Engineer: The target is a BD-FAE-like domain-containing protein from Enterococcus, possibly just one domain of it, and the binder is a nanobody.

Target sequence: MKTQKISYAASEECFFDLMIPNEEQVCGPIIVLIHGGYWRTELTNATLTPLQQKIASEGFICCNVEYRRGKKSPWPTPLKDVRNAITQIKDRFKALSIILIGHSVGGQLSLLNADIVDKVIGLAPVTDLIYTRDKNLGDSAVTEYYGQFASDELLKQASPIHHLPLACSLSLIIHGANDQRVHIETSLNYFRDNLSKKNNLDMLVLHDMPHGEIIQPQQEHISLMIQWIKKYSSFTEKEIEQKI

Starting design: EVQLVESGGGLVQPGGSLRLSCAASGRTSNILIMAWFRQAPGQEREFVAGIRVITGKTLYADSVRGRFTNSRDNSKNTLYLQMNSLRAEDTAVYYCAASEYYVLRGKLRLDDLDYWGQGTLVTVSS

The two are predicted to dock like this:
């Protein structure tokens, strides 16, 4: 299945890879993938290309977003870039709803953009930067990117757990209990705190699912995620007819 | 930022054939749809044929289906319209157009297109 690179801003990193399924198979919303990598540049949107192919094979238009990060692109650059990408995807595919699927830091960025999409799915999402800093996760990733002296207020503003309740209609978090790069405790706390405010979040905890393997398209939980998308998504004839 | 240049228009007899070309240049990487429209004297510009860039799916107006073939050469960034079995009512200025929008409809409207060529005249006359 072929991709097309679409630019959403002047920087070479500001693009998404667009994958469109066969028209007979087109269903439901546009799926937008946001990769992780603890704000570093060595992991790119290529880490989600296999998942993108799986999702497109199920009949979804699927966008795989790249964004600026790293030392030359400090916070909130990645957040703003992802928001810009979502806005331009909305414009290009008028009348179709959007579901974000974010892995790791991509989960952070997706949950922080919940207000402009229909649904967000987090795959082992980063939700609590204070916890991440205090546990020194990702080889000092928070200190490296946000600075050794980053205030608690800055880190709370960047943490999805401090932006509850979720603004989108429904979300799903999938997370491995033995994940050593993003601890399950942060997703459990996120679920509990959101539930105290709004009942719009499903959670699947897997007893043995490492941080990196969670994005592999052959995993059973990916099939369950796709079923979840199909169950809770509507594709109305009025949305198609209004574009005509 | 995208420029479209049509060529291949001319005079042809009824029942004859003609092939139009549209060369695209500039920032073409974001183009999702390319299309042909035509405008006869005193008429509104109307959709003729389209192609979805990523899938190669072709779209046709009912009046030309079976007679015209839309195709694209990715290596030359060129859109082609092969027009066969031409009729007097096919006489028009033919415009190449392109869009950065994805349109699910089987027909394209004028407001779906971002970029336009200057047109090439096709005259079908004995």

How does this design sit?

Analyst: All the structures and binding effects here are computed predictions, not measurements. Numbering runs sequentially along each chain, not by an antibody scheme.

In CDR1, binder Ser29 and Ile31 hydrogen-bond through their backbones to target Gln4, while Asn30 touches Ile6 and bonds to Ser7's backbone. In CDR2, Arg52 forms a salt bridge with target Glu23, and Ile54 and Thr55 rest against Ile20. In CDR3, Glu100 pairs with target Arg92, Tyr102 lies on Ile20 and Phe93, and Leu104 and Arg109 reach the target's C-terminal end.

Engineer: The first trial is Arg109→Glu in CDR3. What happens?

Analyst: Predicted affinity is about the same. Arg109 leans on target Ile244, whereas glutamate finds no lasting partner. Even a charge reversal is tolerated, which suggests that this contact contributes little. The template, meaning the best design so far, remains the starting one.

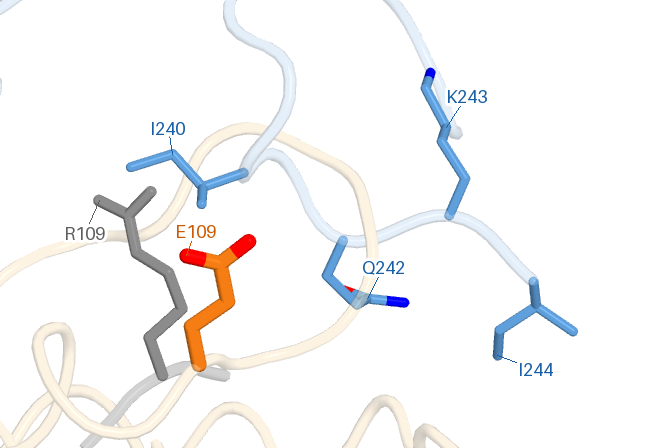
Arg109→Glu near target Ile240, Gln242, Lys243 and Ile244, with the old side chain gray, the new one orange and target residues blue. Dashes in these pictures mark polar contacts in a single prediction; a bond that most other predictions lack is treated as absent in the text.

Engineer: What about Tyr101→Arg, also in CDR3?

Analyst: It is predicted to bind far better and becomes the template. The tyrosine lies against target Asp91 and Lys94. Arginine rests on target Arg92 instead, and binder Leu32 gains contact with target Leu18. Arginines can stack despite their like charges, and the loops may settle more snugly, but these contacts don't fully explain so large a gain.

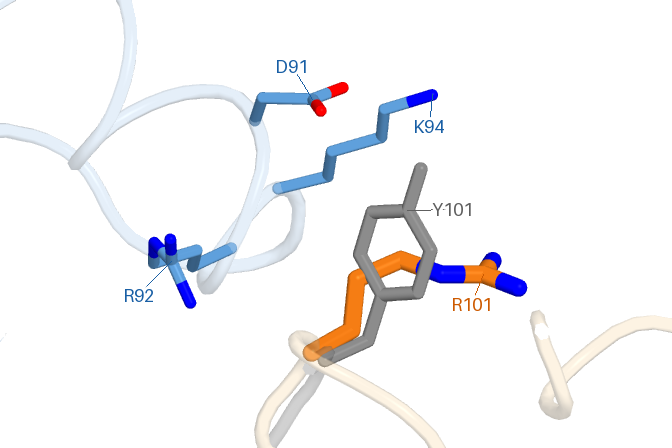
Tyr101→Arg beside target Asp91, Arg92 and Lys94.

Engineer: And Arg27→Lys in CDR1?

Analyst: The predicted effect is neutral, so the swap is dropped. Neither side chain holds on to the target, and the positive charge is preserved, so the interface probably sees little difference.

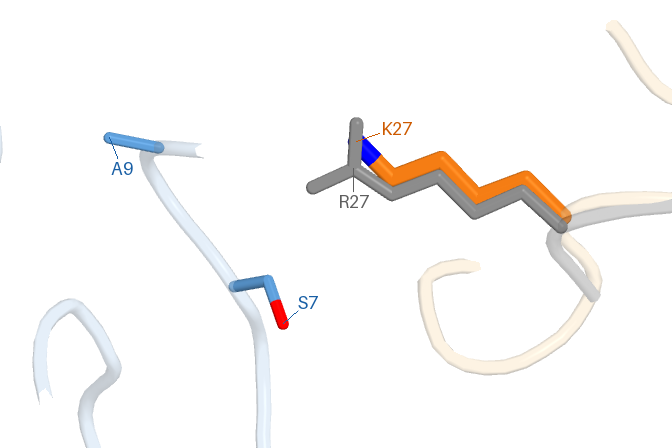
Arg27→Lys near target Ser7 and Ala9.

Engineer: How does Leu108→Trp in CDR3 fare?

Analyst: Predicted affinity is higher, and Trp108 joins the template. Neither residue makes steady contact with the target. Elsewhere, binder Thr55 gains a hydrogen bond to target Glu23, and binder Leu104 trades target Leu96 for Ile240. The larger ring may help shape CDR3, though that is only an inference.

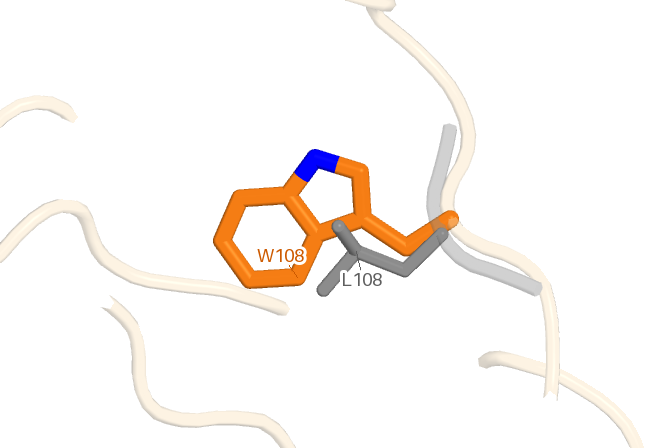
Leu108→Trp, with no target residue close enough to be drawn.

Engineer: What does Ser29→Gln do in CDR1?

Analyst: It is level with the template by the score and isn't kept. Glutamine retains the backbone bond to target Gln4 and adds hydrogen bonds to Ser7 and the backbone of Lys5. Such bonds often just replace bonds to water, which may be why they bring no clear benefit.

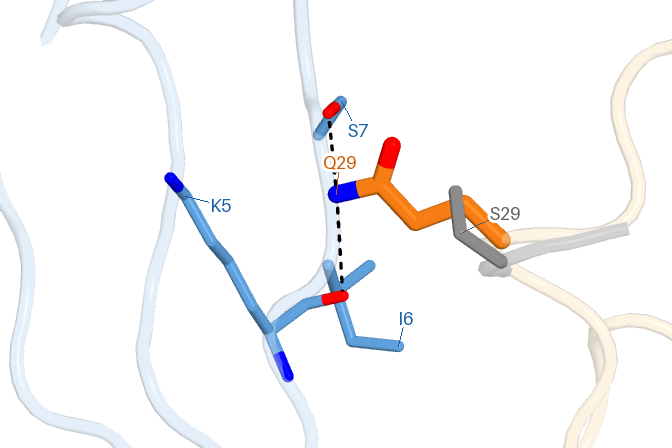
Ser29→Gln alongside target Lys5, Ile6 and Ser7.

Engineer: Next is Glu100→Ser in CDR3.

Analyst: That is expected to hurt, so Glu100 stays. Serine keeps the backbone hydrogen bond to target Arg92, but being short and uncharged, it cannot make the salt bridge. Binder Asn30 also loses contact with target Ile6. The missing charge pair is the likeliest cause.

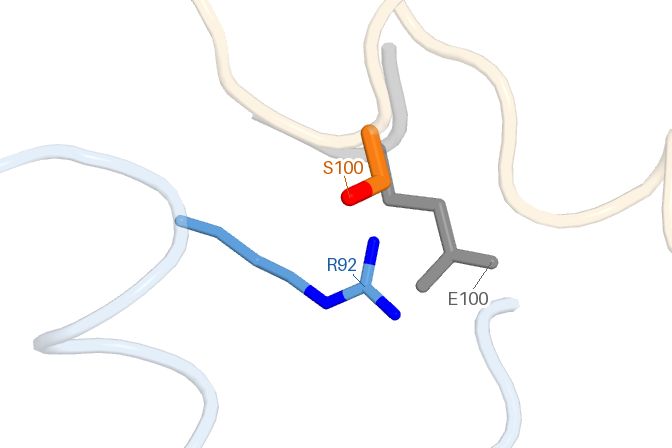
Glu100→Ser beside target Arg92.

Engineer: What about Val53→Ile in CDR2 together with Tyr102→Lys and Leu104→Ile in CDR3?

Analyst: The variant is predicted to bind far worse and is discarded. In the template, Val53 only grazes target Gln4, while Leu104 nestles against Val26, Ile240 and Ile244. Tyr102 covers target Ile20 and Phe93, hydrogen-bonds to Glu23, and pairs its backbone with Arg92's. The variant has no reliable placement, so its contacts can't be read. Putting a charge where a ring meets hydrophobic residues is a plausible cause, but this trial doesn't isolate it.

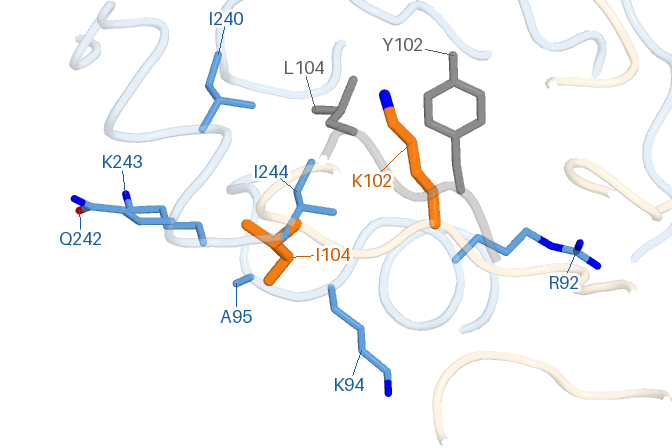
Tyr102→Lys and Leu104→Ile laid onto the earlier design's pose, near target Arg92, Lys94, Ile240 and Ile244.

Engineer: And Val103→Thr in CDR3?

Analyst: Predicted affinity hardly moves, and the template stands. Valine just brushes target Ile244. Threonine, similar in shape but polar, has no steady partner, and binder Leu104 loses target Ile240. Those contacts appear to matter little here.

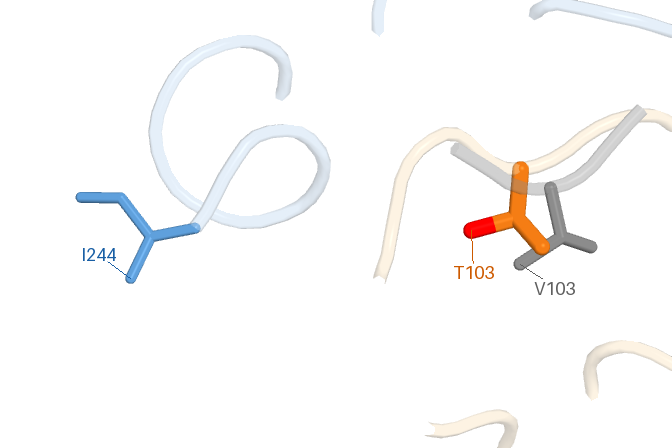
Val103→Thr near target Ile244.

Engineer: How about Asn30→Ile, Arg52→Asp and Arg105→Tyr, one in each CDR?

Analyst: The predicted effect is strongly negative, and none is kept. In the template, Asn30 touches target Ile6 and bonds to Ser7 and Arg92, Arg52 pairs with Glu23, and Arg105 lies on Ile244 and bonds to its backbone. No trustworthy pose emerges for the variant. Isoleucine lacks asparagine's polar amide, aspartate would repel Glu23, and tyrosine lacks arginine's charge. Any of these could contribute.

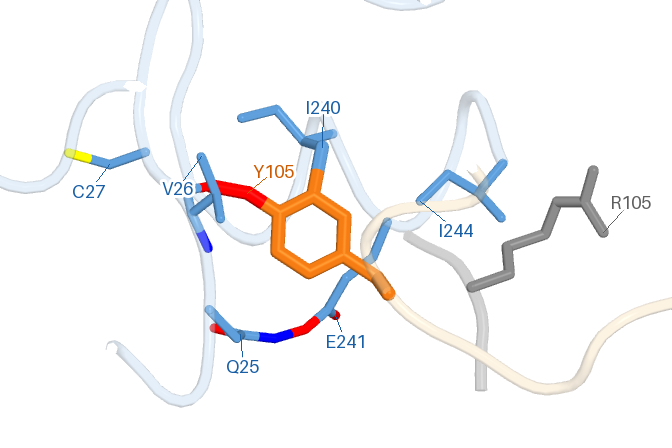
Arg105→Tyr near target Val26, Ile240, Glu241 and Ile244.

Engineer: What comes of Ser29→Gly in CDR1, Ile54→Val in CDR2 and Val103→Thr in CDR3 together?

Analyst: This combination is superior by the score, and all three enter the template. Gly29 keeps the backbone bond to target Gln4, which needs no side chain. The smaller Val54 still touches target Gln4 and Ile20, exchanging Thr3 for Leu18. Thr103 now hydrogen-bonds to target Gln242. Binder Asn30 and Leu32 also settle against target Arg92, with Leu32 reaching Phe93 too.

Smaller side chains may let the loops sit closer. Val103→Thr was neutral alone, so the gain seems to need at least one of the other swaps, but no single one can be credited.

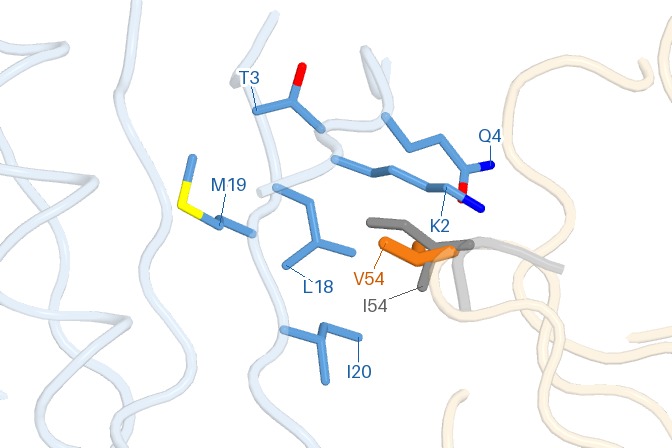
Ile54→Val among target Thr3, Gln4, Leu18 and Ile20.

Engineer: What does Asp111→Glu in CDR3 do?

Analyst: Predicted affinity is lower, so Asp111 remains. Neither acid has a steady target contact. However, binder Arg101 now sits near the like-charged target Lys94, Leu32 loses target Phe93, and Leu104 loses target Val26. The longer side chain may disturb the loop's shape and shift the residues that do touch.

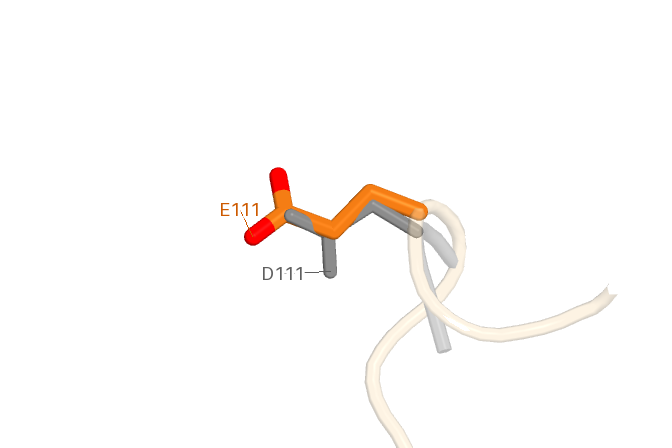
Asp111→Glu, with no target residue near enough to be shown.

Engineer: And Gly106→Lys, in the same loop?

Analyst: It is expected neither to help nor to hurt, and is left out. Glycine has no steady contact, while lysine forms a salt bridge with target Glu24. Meanwhile, binder Arg105 slips off target Ile244. The changes may cancel, or the new charge pair may be worth little.

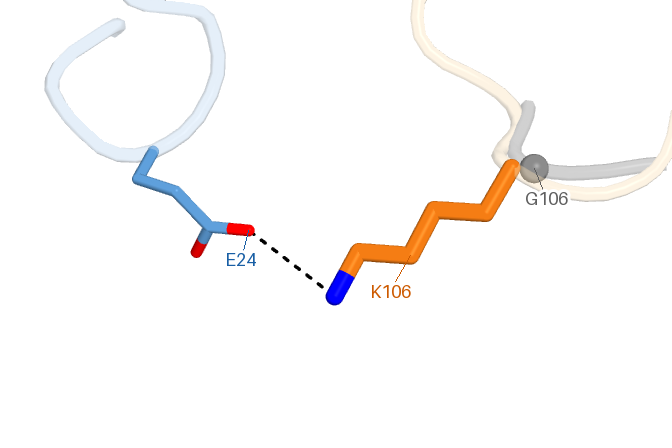
Gly106→Lys beside target Glu24.

Engineer: How does Val53→Ile in CDR2 fare with Leu104→Ile and Arg105→Pro in CDR3?

Analyst: The set is inferior by the score, and the template is unchanged. Position 53 skims target Gln4 either way. Leu104 touches target Val26 and Lys243, whereas isoleucine touches Ile244. Arg105 lies on target Ile244 and bonds to Gln242, partly backbone to backbone. Proline, which has no backbone NH to donate, only grazes Glu23 and Ile244. Binder Val54 gains target Thr3, but Asn30 and Leu32 lose packing against Arg92, and Leu32 also leaves Leu18.

Proline is a reasonable suspect, though not an isolated one. Both isoleucine swaps also appeared with Tyr102→Lys, and a pose survives here. That points toward Lys102 in the earlier collapse, although the templates differ.

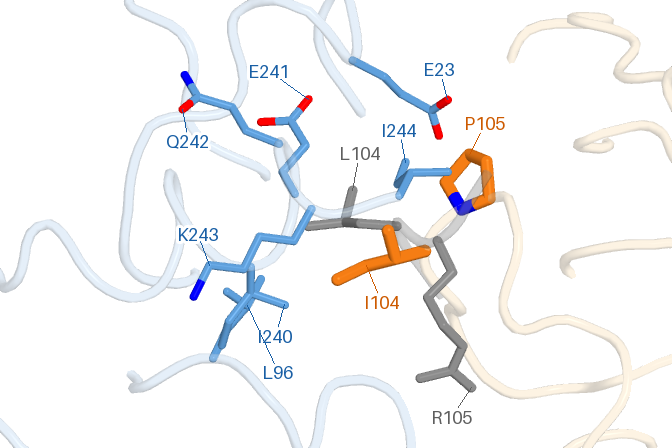
Arg105→Pro and Leu104→Ile near target Glu23, Gln242, Lys243 and Ile244.

Engineer: What about Leu32→Trp in CDR1, Arg52→Phe in CDR2 and Tyr102→Trp in CDR3?

Analyst: Predicted affinity is far lower, and these swaps are dropped. In the template, Leu32 fits among target Ile6, Leu18, Arg92 and Phe93. Tyr102 also touches Phe93 and, like Arg52, engages Glu23. The variant can't be placed with confidence. The tryptophans may crowd this patch, and phenylalanine cannot form a salt bridge, but the effects can't be separated.

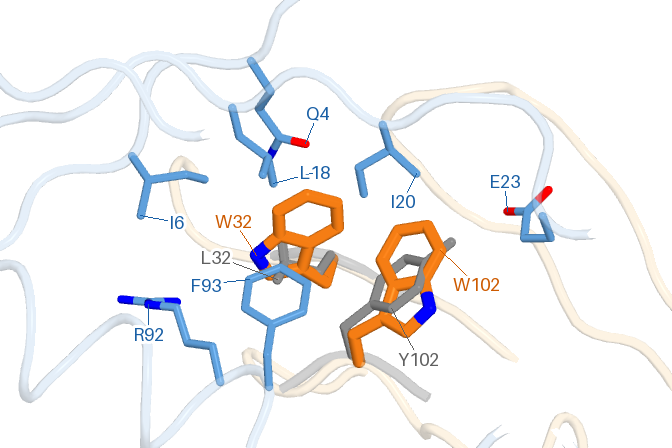
Tyr102→Trp and Leu32→Trp laid onto the earlier design's pose, among target Ile6, Leu18, Ile20, Glu23, Arg92 and Phe93.

Engineer: Which design comes out best overall?

Analyst: The one carrying Ser29→Gly, Ile54→Val, Tyr101→Arg, Val103→Thr and Leu108→Trp. It is predicted to bind far better than the start, with a confidently modelled interface.

Final design: EVQLVESGGGLVQPGGSLRLSCAASGRTGNILIMAWFRQAPGQEREFVAGIRVVTGKTLYADSVRGRFTNSRDNSKNTLYLQMNSLRAEDTAVYYCAASERYTLRGKWRLDDLDYWGQGTLVTVSS

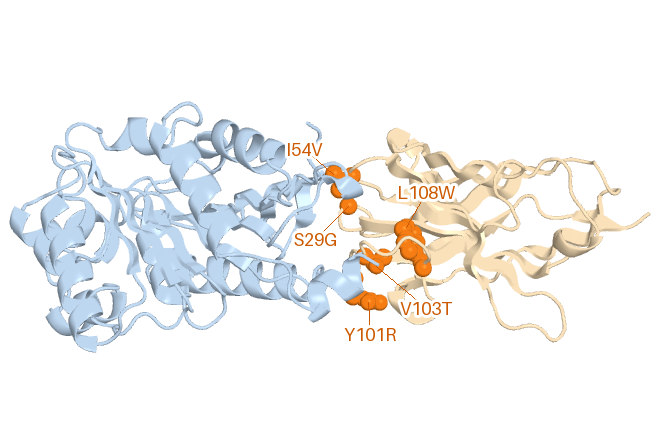
The final complex, with the target pale blue, the binder pale orange and side chains that differ from the start as orange spheres.

Engineer: So what does this target want from a binder?

Analyst: The predictions favor covering the target's hydrophobic Ile6, Leu18, Ile20 and Phe93 with moderate aliphatic side chains, such as binder Leu32 and Val54, and the ring of Tyr102. Around that patch, they favor an acid at binder position 100 and arginine at 101, both meeting target Arg92. Binder Arg52 and Lys57 complement target Glu23 and Glu24.

CDR1 holds the target's strand around Gln4 largely through backbone bonds, so position 29 can be small. At the target's C-terminal end, the favored design has Leu104 for packing, with Thr103 and Arg105 bonding to Gln242. Without direct contact, tryptophan is preferred at 108 and aspartate at 111.

The predictions argue against removing the charge at 100. They also caution against replacing Arg52, Tyr102 or Arg105, or enlarging Leu32, though that evidence comes only from combined swaps. Extra polar contacts from positions 29 or 106 bring no clear predicted gain.